# Side-chain preferences at an antibody interface with an Alistipes virulence protein

An arginine-rich surface poses a double chemical problem: each side chain ends in a charged group that is costly to remove from water, yet carries it on a hydrocarbon stem. At the site considered here, on a virulence protein from Alistipes, arginines lie among acidic and nonpolar residues, so an antibody Fv must reconcile charge with packing.

Target sequence: MPTAMESVFTGSITIDGEQVTVRRTAGGEVWLTQLEIARLFGIFEAAVRANIRAIYRSEALRRGRTLRIVHGVELYSLEMIAALAFRLRSLESEAFRRWLLRPAGPEIRLVAIAGEEPVC

Starting Fv: VH: QVQLVQSGAEVKKPGASVKVSCKGSGYTFKDAMMHWVRQAPGQRLEWIGEIYPGDDLAKYNQKFKGRVTLTVDISASTAYMELSSLRSEDTAVYYCARELLAPKQYIDIWGQGTLVTVSS VL: DVVMTQSPLSLPVTPGEPASISCRSSQSLLELLGTNFLNWYLQKPGQSPQLLIYGASNRASGVPDRFSGSGSGTDFTLKISRVEAEDVGVYYCMQDRQLPYTFGQGTKVEIK

Folding the sequences together gives this model.
Amino acid sequence: MPTAMESVFTGSITIDGEQVTVRRTAGGEVWLTQLEIARLFGIFEAAVRANIRAIYRSEALRRGRTLRIVHGVELYSLEMIAALAFRLRSLESEAFRRWLLRPAGPEIRLVAIAGEEPVC
Amino acid sequence: QVQLVQSGAEVKKPGASVKVSCKGSGYTFKDAMMHWVRQAPGQRLEWIGEIYPGDDLAKYNQKFKGRVTLTVDISASTAYMELSSLRSEDTAVYYCARELLAPKQYIDIWGQGTLVTVSS
Amino acid sequence: DVVMTQSPLSLPVTPGEPASISCRSSQSLLELLGTNFLNWYLQKPGQSPQLLIYGASNRASGVPDRFSGSGSGTDFTLKISRVEAEDVGVYYCMQDRQLPYTFGQGTKVEIK
Repeated sequence: MPTAMESVFTGSITIDGEQVTVRRTAGGEVWLTQLEIARLFGIFEAAVRANIRAIYRSEALRRGRTLRIVHGVELYSLEMIAALAFRLRSLESEAFRRWLLRPAGPEIRLVAIAGEEPVC
Repeated sequence: QVQLVQSGAEVKKPGASVKVSCKGSGYTFKDAMMHWVRQAPGQRLEWIGEIYPGDDLAKYNQKFKGRVTLTVDISASTAYMELSSLRSEDTAVYYCARELLAPKQYIDIWGQGTLVTVSS
Repeated sequence: DVVMTQSPLSLPVTPGEPASISCRSSQSLLELLGTNFLNWYLQKPGQSPQLLIYGASNRASGVPDRFSGSGSGTDFTLKISRVEAEDVGVYYCMQDRQLPYTFGQGTKVEIK
């Protein structure tokens, strides 16, 4: 496994079976390289690249919110990663889609915070 | 010092084409999107399109689709906008403007503008 | 296309007085994560536009504290707390939430 660490922590996602773990930066963000996304979803990097280009070509997402350059390295936002999960076919992308769509502890959190109504 | 320097004023006849250049300096050219915006005399600003040098994929305002082509030459740090089948209503100042691919993304630096006059 | 509507279109001011410019969009500019995709530009006479405010309320680098932006969703305001002679020009709001990016009509601020 190459450990040429991307020199800056930009968040990480791991998928182990059905368990998805997301580690965010201090700012709450996740940004991954094409290679990291390929490893995440168990798909060739070429397939990830092709689907990213298709997403931008279709205007489903704009580069200006979903692509960032850090030290010459292209990084893709969680929004792009999510969009890719709905286009790619793998056990990992399917697990990630289920993780995105399931009801989460936010309902418990919102009740505890909300002495107020949940916001959208 | 970040600068965008555009090519000089042009006078064209209806039906001709014009190609405006925009040279960037003081930043890494492929770290930013390049946008093109025009302003007809006394009119509001009008977005023409954008291009990312890193993948050479352009997006266009549908108003101009079929008549405008955006290209880049990374080795020259230069973006180009070509507008064909010119009409008198295309008389305007044409601007290039950059959007750095950074955490806060917005168009921040503009070229000096290129006046294109279309007259018989 | 998102329609951007500014008011007033002309704003004569006396130096030292406050000024306020309104911008309305035909669709919400607030994205899911709480950012408003609304920017303000100043085009001084004979110059290209310069960024004043991004994300509705954030001053760009080098922009004086007298400029402030506010608003969310579809209604936005640019305020100048004390207008100076160098603030004359045309102010534009612009949305960058969806393509094509669109600008307001402009508000010409001038000394009366």

The prefixes H: and L: mark the antibody's heavy and light chains, and target residues have no prefix. Numbering is sequential along each chain and follows no antibody scheme. All structures, and all judgements that a mutation strengthens, weakens or maintains binding, are computed rather than measured. Each round modifies the best design so far, called the incumbent.

## The contacts around R62, R63 and I69

In round 1, H:Y52->E/L:F37->S/L:Y101->E is predicted to be damaging. In the starting design, H:Y52 lies against R63, L67 and I69, L:F37 rests on R65, and L:Y101 hydrogen-bonds to R62. The variant cannot be placed reliably on the target. Lost aromatic packing is a plausible cause, but no single mutation can be blamed.

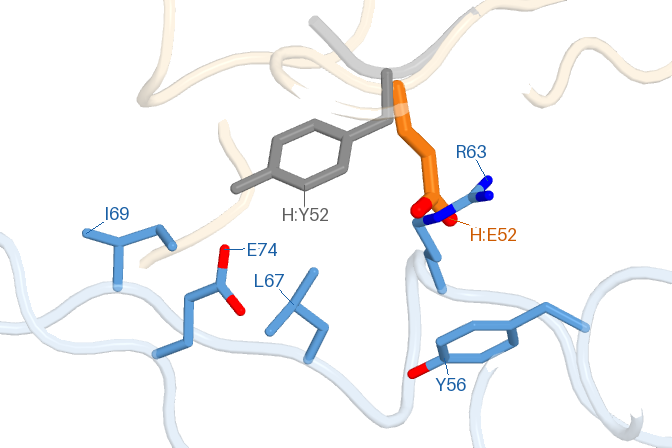
H:Y52->E is overlaid on the earlier pose near R63, L67 and I69, with the old side chain gray, the new one orange and target residues blue. Each close-up shows one of several predicted models, with close polar atoms joined by dashes; only those that persist from model to model count as bonds in the text.

Round 2 tests H:L101->F, which underperforms in silico. This CDR-H3 leucine meets the nonpolar strand residues L67 and I69. Phenylalanine is also hydrophobic, so its larger, rigid ring may be the difficulty, although there is no dependable model to confirm this.

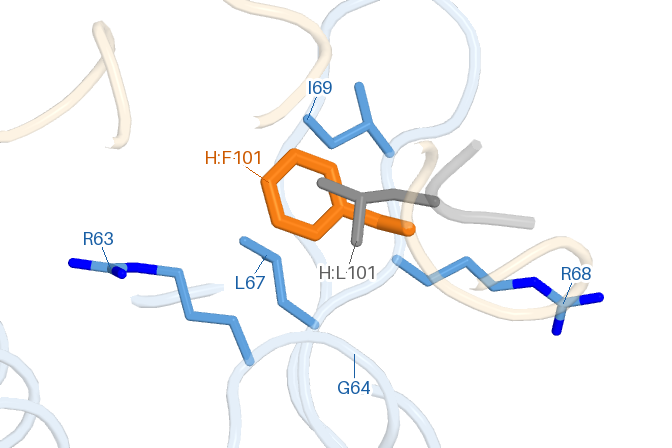
H:L101->F is shown beside L67, R68 and I69.

With H:L57->K in round 3, predicted binding is reduced. The leucine, in CDR-H2, sits against the helical residues Y56, R57 and R63. The variant's pose is uncertain, but a positive charge so near these arginines would probably be repelled.

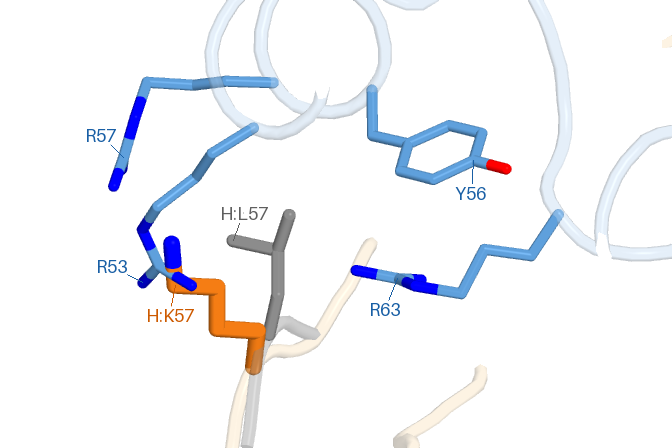
H:L57->K is superimposed on the earlier pose among Y56, R57 and R63.

Round 4 makes the CDR-H1 mutation H:M33->L and is expected to reduce affinity. Methionine contacts R63, and its flexible, unbranched chain may follow the arginine more closely than leucine can. No trustworthy structure of the variant emerges.

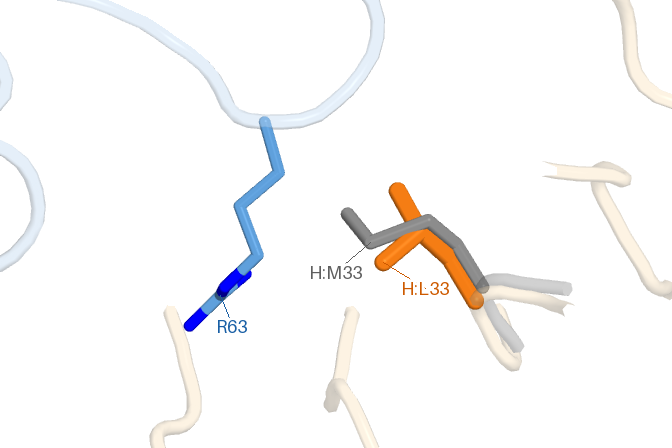
H:M33->L appears next to R63.

In round 5, H:L57->K/H:K59->R/H:L101->Y underperforms in silico, leaving the starting design as the incumbent. H:K59 ordinarily forms a salt bridge with E59 and hydrogen-bonds to the backbone of Y56 and R57. The new contacts are unresolved, and the arginine cannot be judged separately from an already unfavorable lysine and another ring at H:101.

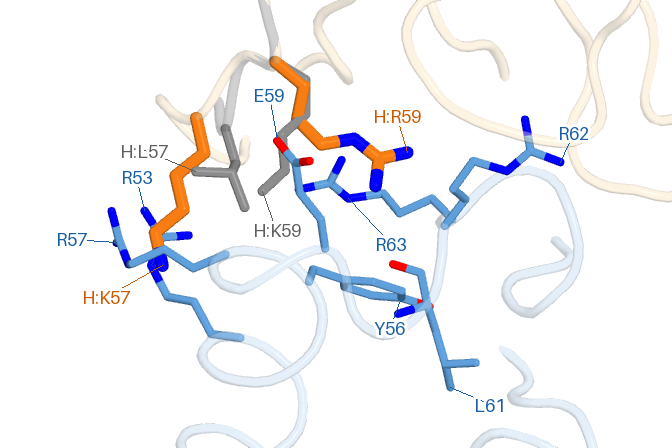
H:K59->R and H:L57->K are laid onto the earlier pose near Y56, R57, E59 and R63.

Round 6 introduces L:Y101->L in CDR-L3, and predicted binding is greatly improved. Leucine packs against the loop residue R62, to which tyrosine had hydrogen-bonded. H:E99 gains a salt bridge to R62 and H:Y52 gains contact with E74, while H:L57 and H:K59 give up some interactions. The smaller side chain may let the arginine reach a carboxylate while still supporting its stem. This variant becomes the incumbent.

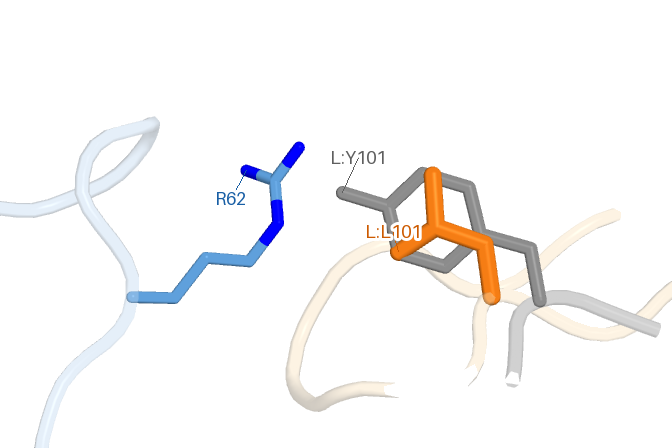
L:Y101->L is drawn with R62.

## The heavy-chain loops and their light-chain neighbours

Round 7, H:D31->Y/H:G54->I/H:D55->I, is predicted to be severely damaging. In the incumbent, H:D31 contacts I69, H:G54 only grazes E74, and H:D55 pairs with R63 while its backbone hydrogen-bonds to R53. The variant has no credible pose. Removing that charge pair and crowding CDR-H2 with branched side chains could both contribute.

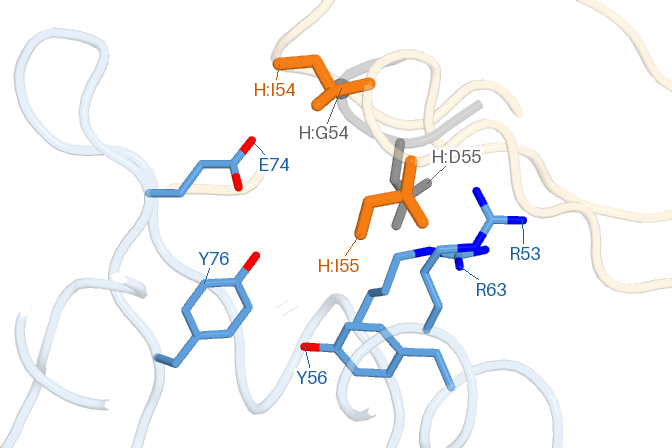
H:D55->I and H:G54->I are shown with R53, R63 and E74.

H:D31->Y/H:Y52->F/H:Q105->S, in round 8, is expected to reduce affinity. H:Y31 reaches G72 as well as I69. H:F52 still covers R63, L67 and I69 but lacks the hydroxyl that bonded to E74, and the short H:S105 loses glutamine's hydrogen bond to the L67 backbone. The salt bridge from H:E50 to R63 also disappears, suggesting that polar losses outweigh the added packing.

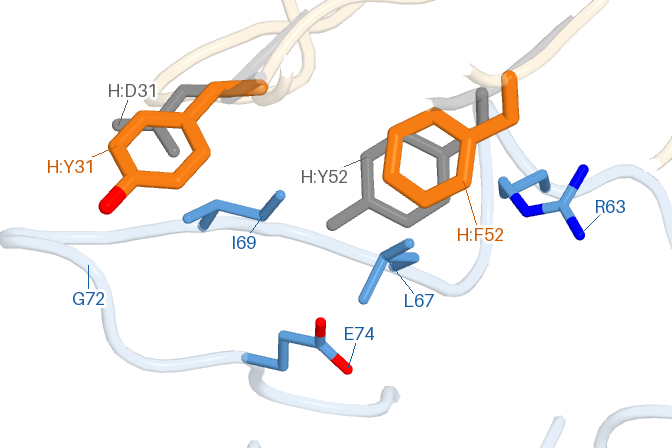
H:Y52->F and H:D31->Y appear alongside L67, I69, G72 and E74.

Round 9 combines H:L57->D/H:L101->S/L:F37->D, and predicted binding is essentially unchanged. Where the old residues offered uncharged side chains, H:D57 forms a salt bridge with R63 and L:D37 with R65. H:S101 keeps contact with I69 but leaves L67, and H:E50 parts from R63. Gains and losses appear to cancel, and the mutations are not retained.

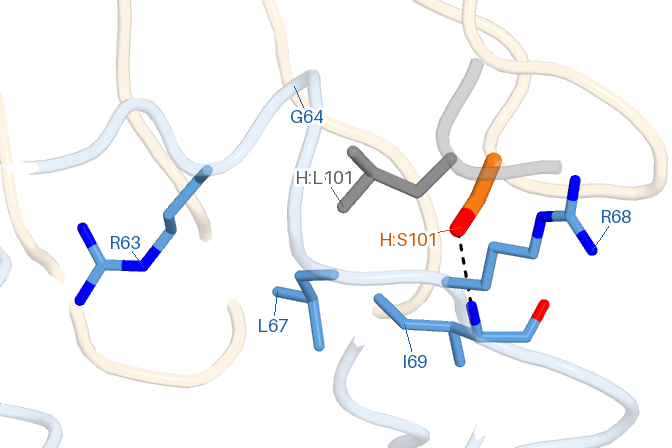
H:L101->S is shown against L67, R68 and I69.

In round 10, H:D55->E/H:E99->Y/H:P103->Q is predicted to be tolerated, without displacing the incumbent. The longer H:E55 pairs with R49 and R53 instead of R63. H:Y99 trades the salt bridge to R62 for contact with G64, and H:Q103 meets R68 as proline did. H:E50 also loses its salt bridges, but L:D96 now pairs with R62, so one acidic partner may be able to stand in for others.

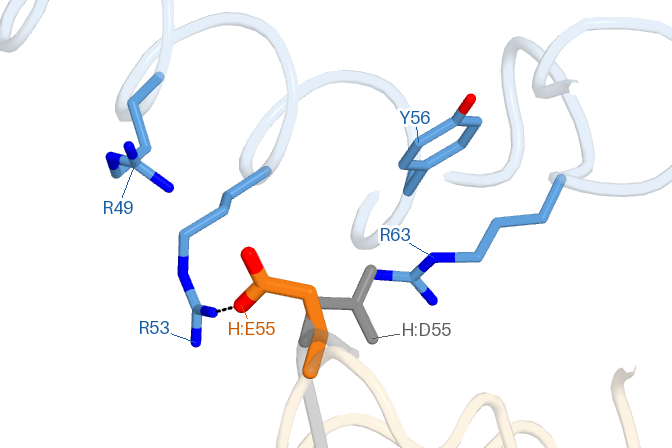
H:D55->E is drawn among R49, R53 and R63.

The single mutation of round 11, L:L99->A, underperforms in silico. This CDR-L3 leucine spans the loop residues E59 and R62, whereas alanine scarcely reaches R62. The pairing of H:E50 with R63 is lost too. A methyl group seems too small to support this loop.

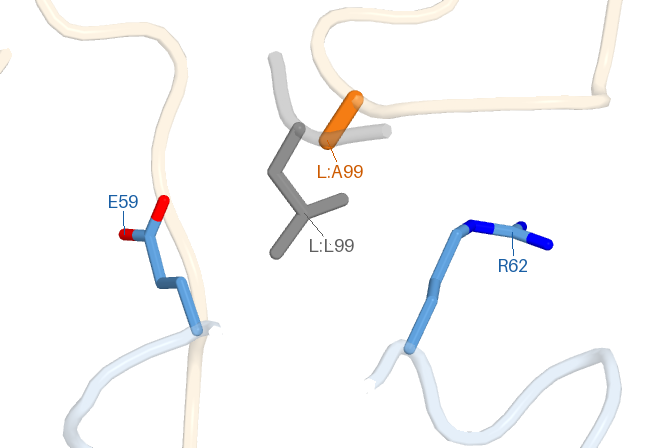
L:L99->A is shown with E59 and R62.

Predicted binding is sharply reduced in round 12 by H:D31->N/H:E99->D/H:L101->D. The original residues supply the packing around L67 and I69 and a salt bridge to R62, and their replacements yield no reliable complex. A shorter acid at H:99 might fall short of R62, while a carboxylate at H:101 would face nonpolar side chains. Acidic residues apparently do not suit every part of this basic site.

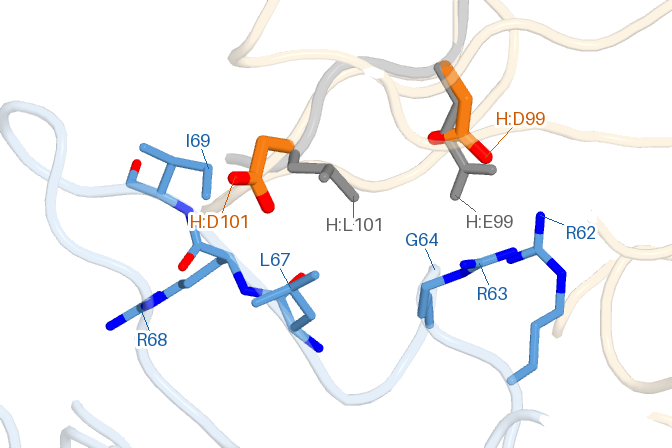
H:L101->D and H:E99->D are overlaid on the earlier pose near R62, L67 and I69.

## CDR-L1 and the surface around E79

Round 13 brings H:P103->G/L:E31->Y/L:L99->Y, which leaves predicted binding about the same and is not carried forward. L:Y31 replaces a close approach of like charges with packing and a hydrogen bond to E79, while H:G103 largely withdraws from R68, perhaps offsetting that benefit. L:Y99 preserves the contacts with E59 and R62, consistent with a need for bulk there.

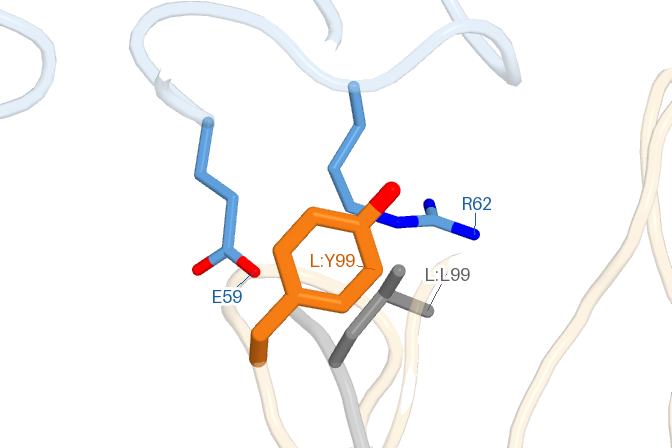
L:L99->Y appears beside E59 and R62.

In round 14, H:L57->D/L:L33->F/L:F37->D outperforms the incumbent in silico and replaces it. The aspartates again pair with R63 and R65. L:L33 had no persistent target contact, but phenylalanine settles against the helical residues L78, E79, A82 and L100 and the loop residue I108. L:R97 also gains a salt bridge to E79, although H:E50 loses its own to R63. Comparison with round 9 points to burial of the ring as the likely benefit, but that round also altered H:L101, so the effect is not isolated.

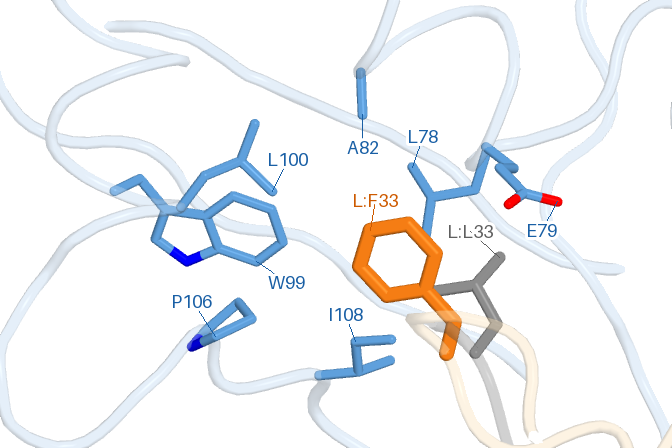
L:L33->F is shown with L78, E79, A82, L100 and I108, the old binder being laid onto the new pose.

## CDR-H2 and the CDR3 loops

Round 15, H:H35->I/H:Y52->A/H:K59->E, is expected to reduce affinity greatly. H:H35 only brushes R62, but H:Y52 lies across R63, L67 and I69 and bonds to E74, and H:K59 contacts E59 and the Y56 backbone. With no secure pose for the variant, the likely explanations are a cavity where the ring stood and repulsion between the new glutamate and E59.

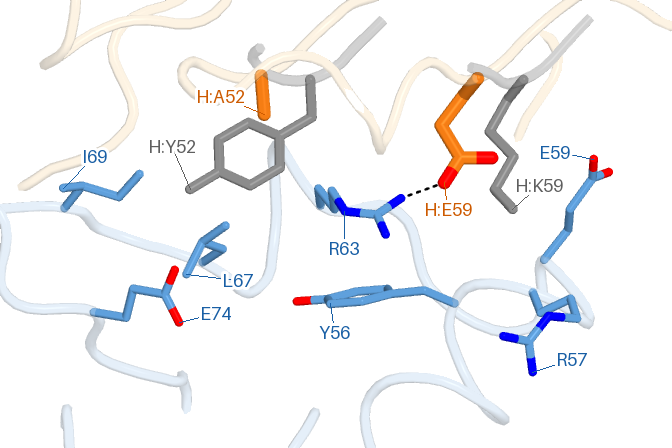
H:K59->E and H:Y52->A are drawn with Y56, E59, R63, I69 and E74.

H:Y52->F/L:D96->N/L:L101->M underperforms by a wide margin in silico in round 16. Phenylalanine again forfeits the hydrogen bond to E74. L:N96 loses the backbone hydrogen bond to R62, and L:M101 makes only glancing contact with that arginine. The salt bridge from L:R97 to E79 also breaks. Each exchange looks conservative, but together they seem to loosen several parts of the interface.

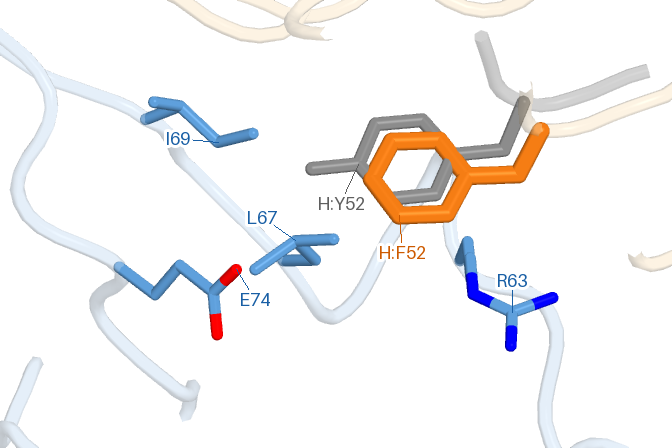
H:Y52->F is shown near R63, L67, I69 and E74.

In round 17, H:G54->K/H:P103->D/H:Q105->G is predicted to be advantageous, and the mutations are kept. H:Q105 has only marginal contacts in the incumbent, whereas the glycine backbone hydrogen-bonds to R65 and R68. H:H35 gains a hydrogen bond to R62. H:K54 comes just within reach of G72 and E74, and H:D103, like proline, hardly engages R68. A more flexible CDR-H3 may approach more closely, perhaps helped by longer-range charge attraction, but the contributions cannot be separated.

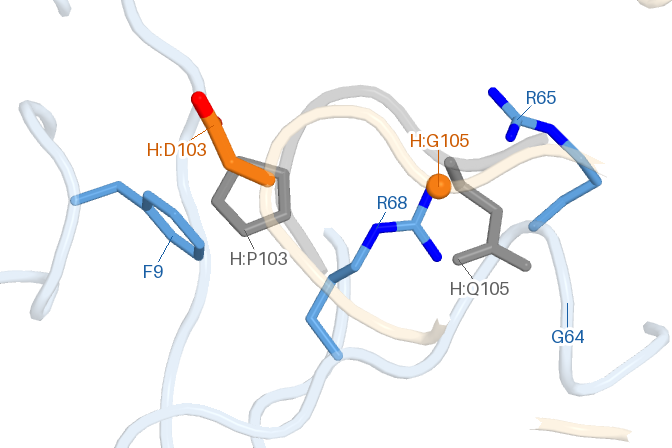
H:Q105->G and H:P103->D appear with F9, G64, R65 and R68.

## The assembled interface

The round 17 variant is the best design overall and far outperforms the start in silico. It carries H:G54->K/H:L57->D/H:P103->D/H:Q105->G and L:L33->F/L:F37->D/L:Y101->L.

Final Fv: VH: QVQLVQSGAEVKKPGASVKVSCKGSGYTFKDAMMHWVRQAPGQRLEWIGEIYPKDDDAKYNQKFKGRVTLTVDISASTAYMELSSLRSEDTAVYYCARELLADKGYIDIWGQGTLVTVSS VL: DVVMTQSPLSLPVTPGEPASISCRSSQSLLELFGTNDLNWYLQKPGQSPQLLIYGASNRASGVPDRFSGSGSGTDFTLKISRVEAEDVGVYYCMQDRQLPLTFGQGTKVEIK

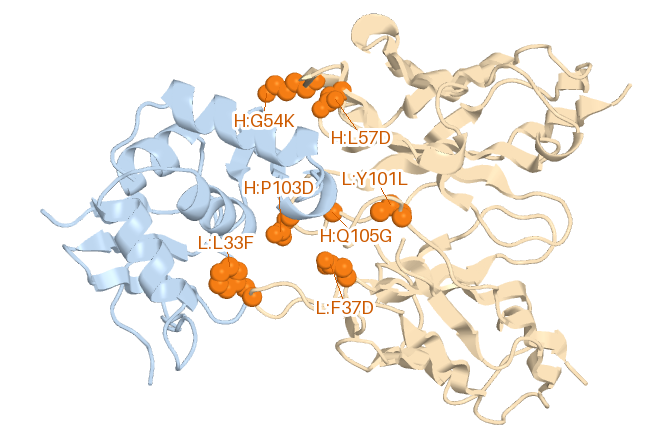
The whole final complex is shown with the target pale blue, the binder pale orange and side chains that differ from the start as orange spheres.

The predictions favor a binder that gives the central arginines both a countercharge and a packing surface. R62 pairs with H:E50 and H:E99 while resting on L:L99 and L:L101. Leucine at L:101 is the only individually isolated gain, and L:99 appears to need a substantial side chain. R63 pairs with H:D55 and H:D57 and lies against H:M33 and H:Y52, whose hydroxyl also reaches E74. Nearby, H:K59 holds the Y56 backbone.

Around this core, the modelled preference is for leucine at H:101 against L67 and I69, and phenylalanine at L:33 in the largely hydrophobic patch that includes L78, A82, W99, L100 and I108. Glycine at H:105 presents its backbone to R65 and R68, with H:Y106 and L:D37 also flanking R65. Support for L:F33 and H:G105 comes only from combined mutations.

The predictions argue most directly against lysine at H:57, phenylalanine at H:101, leucine at H:33 and alanine at L:99. With less certainty, they also disfavor replacing H:Y52, placing an acid at H:59 or H:101, filling H:54 and H:55 with branched hydrophobic residues, and disturbing several light-chain contacts with R62 at once.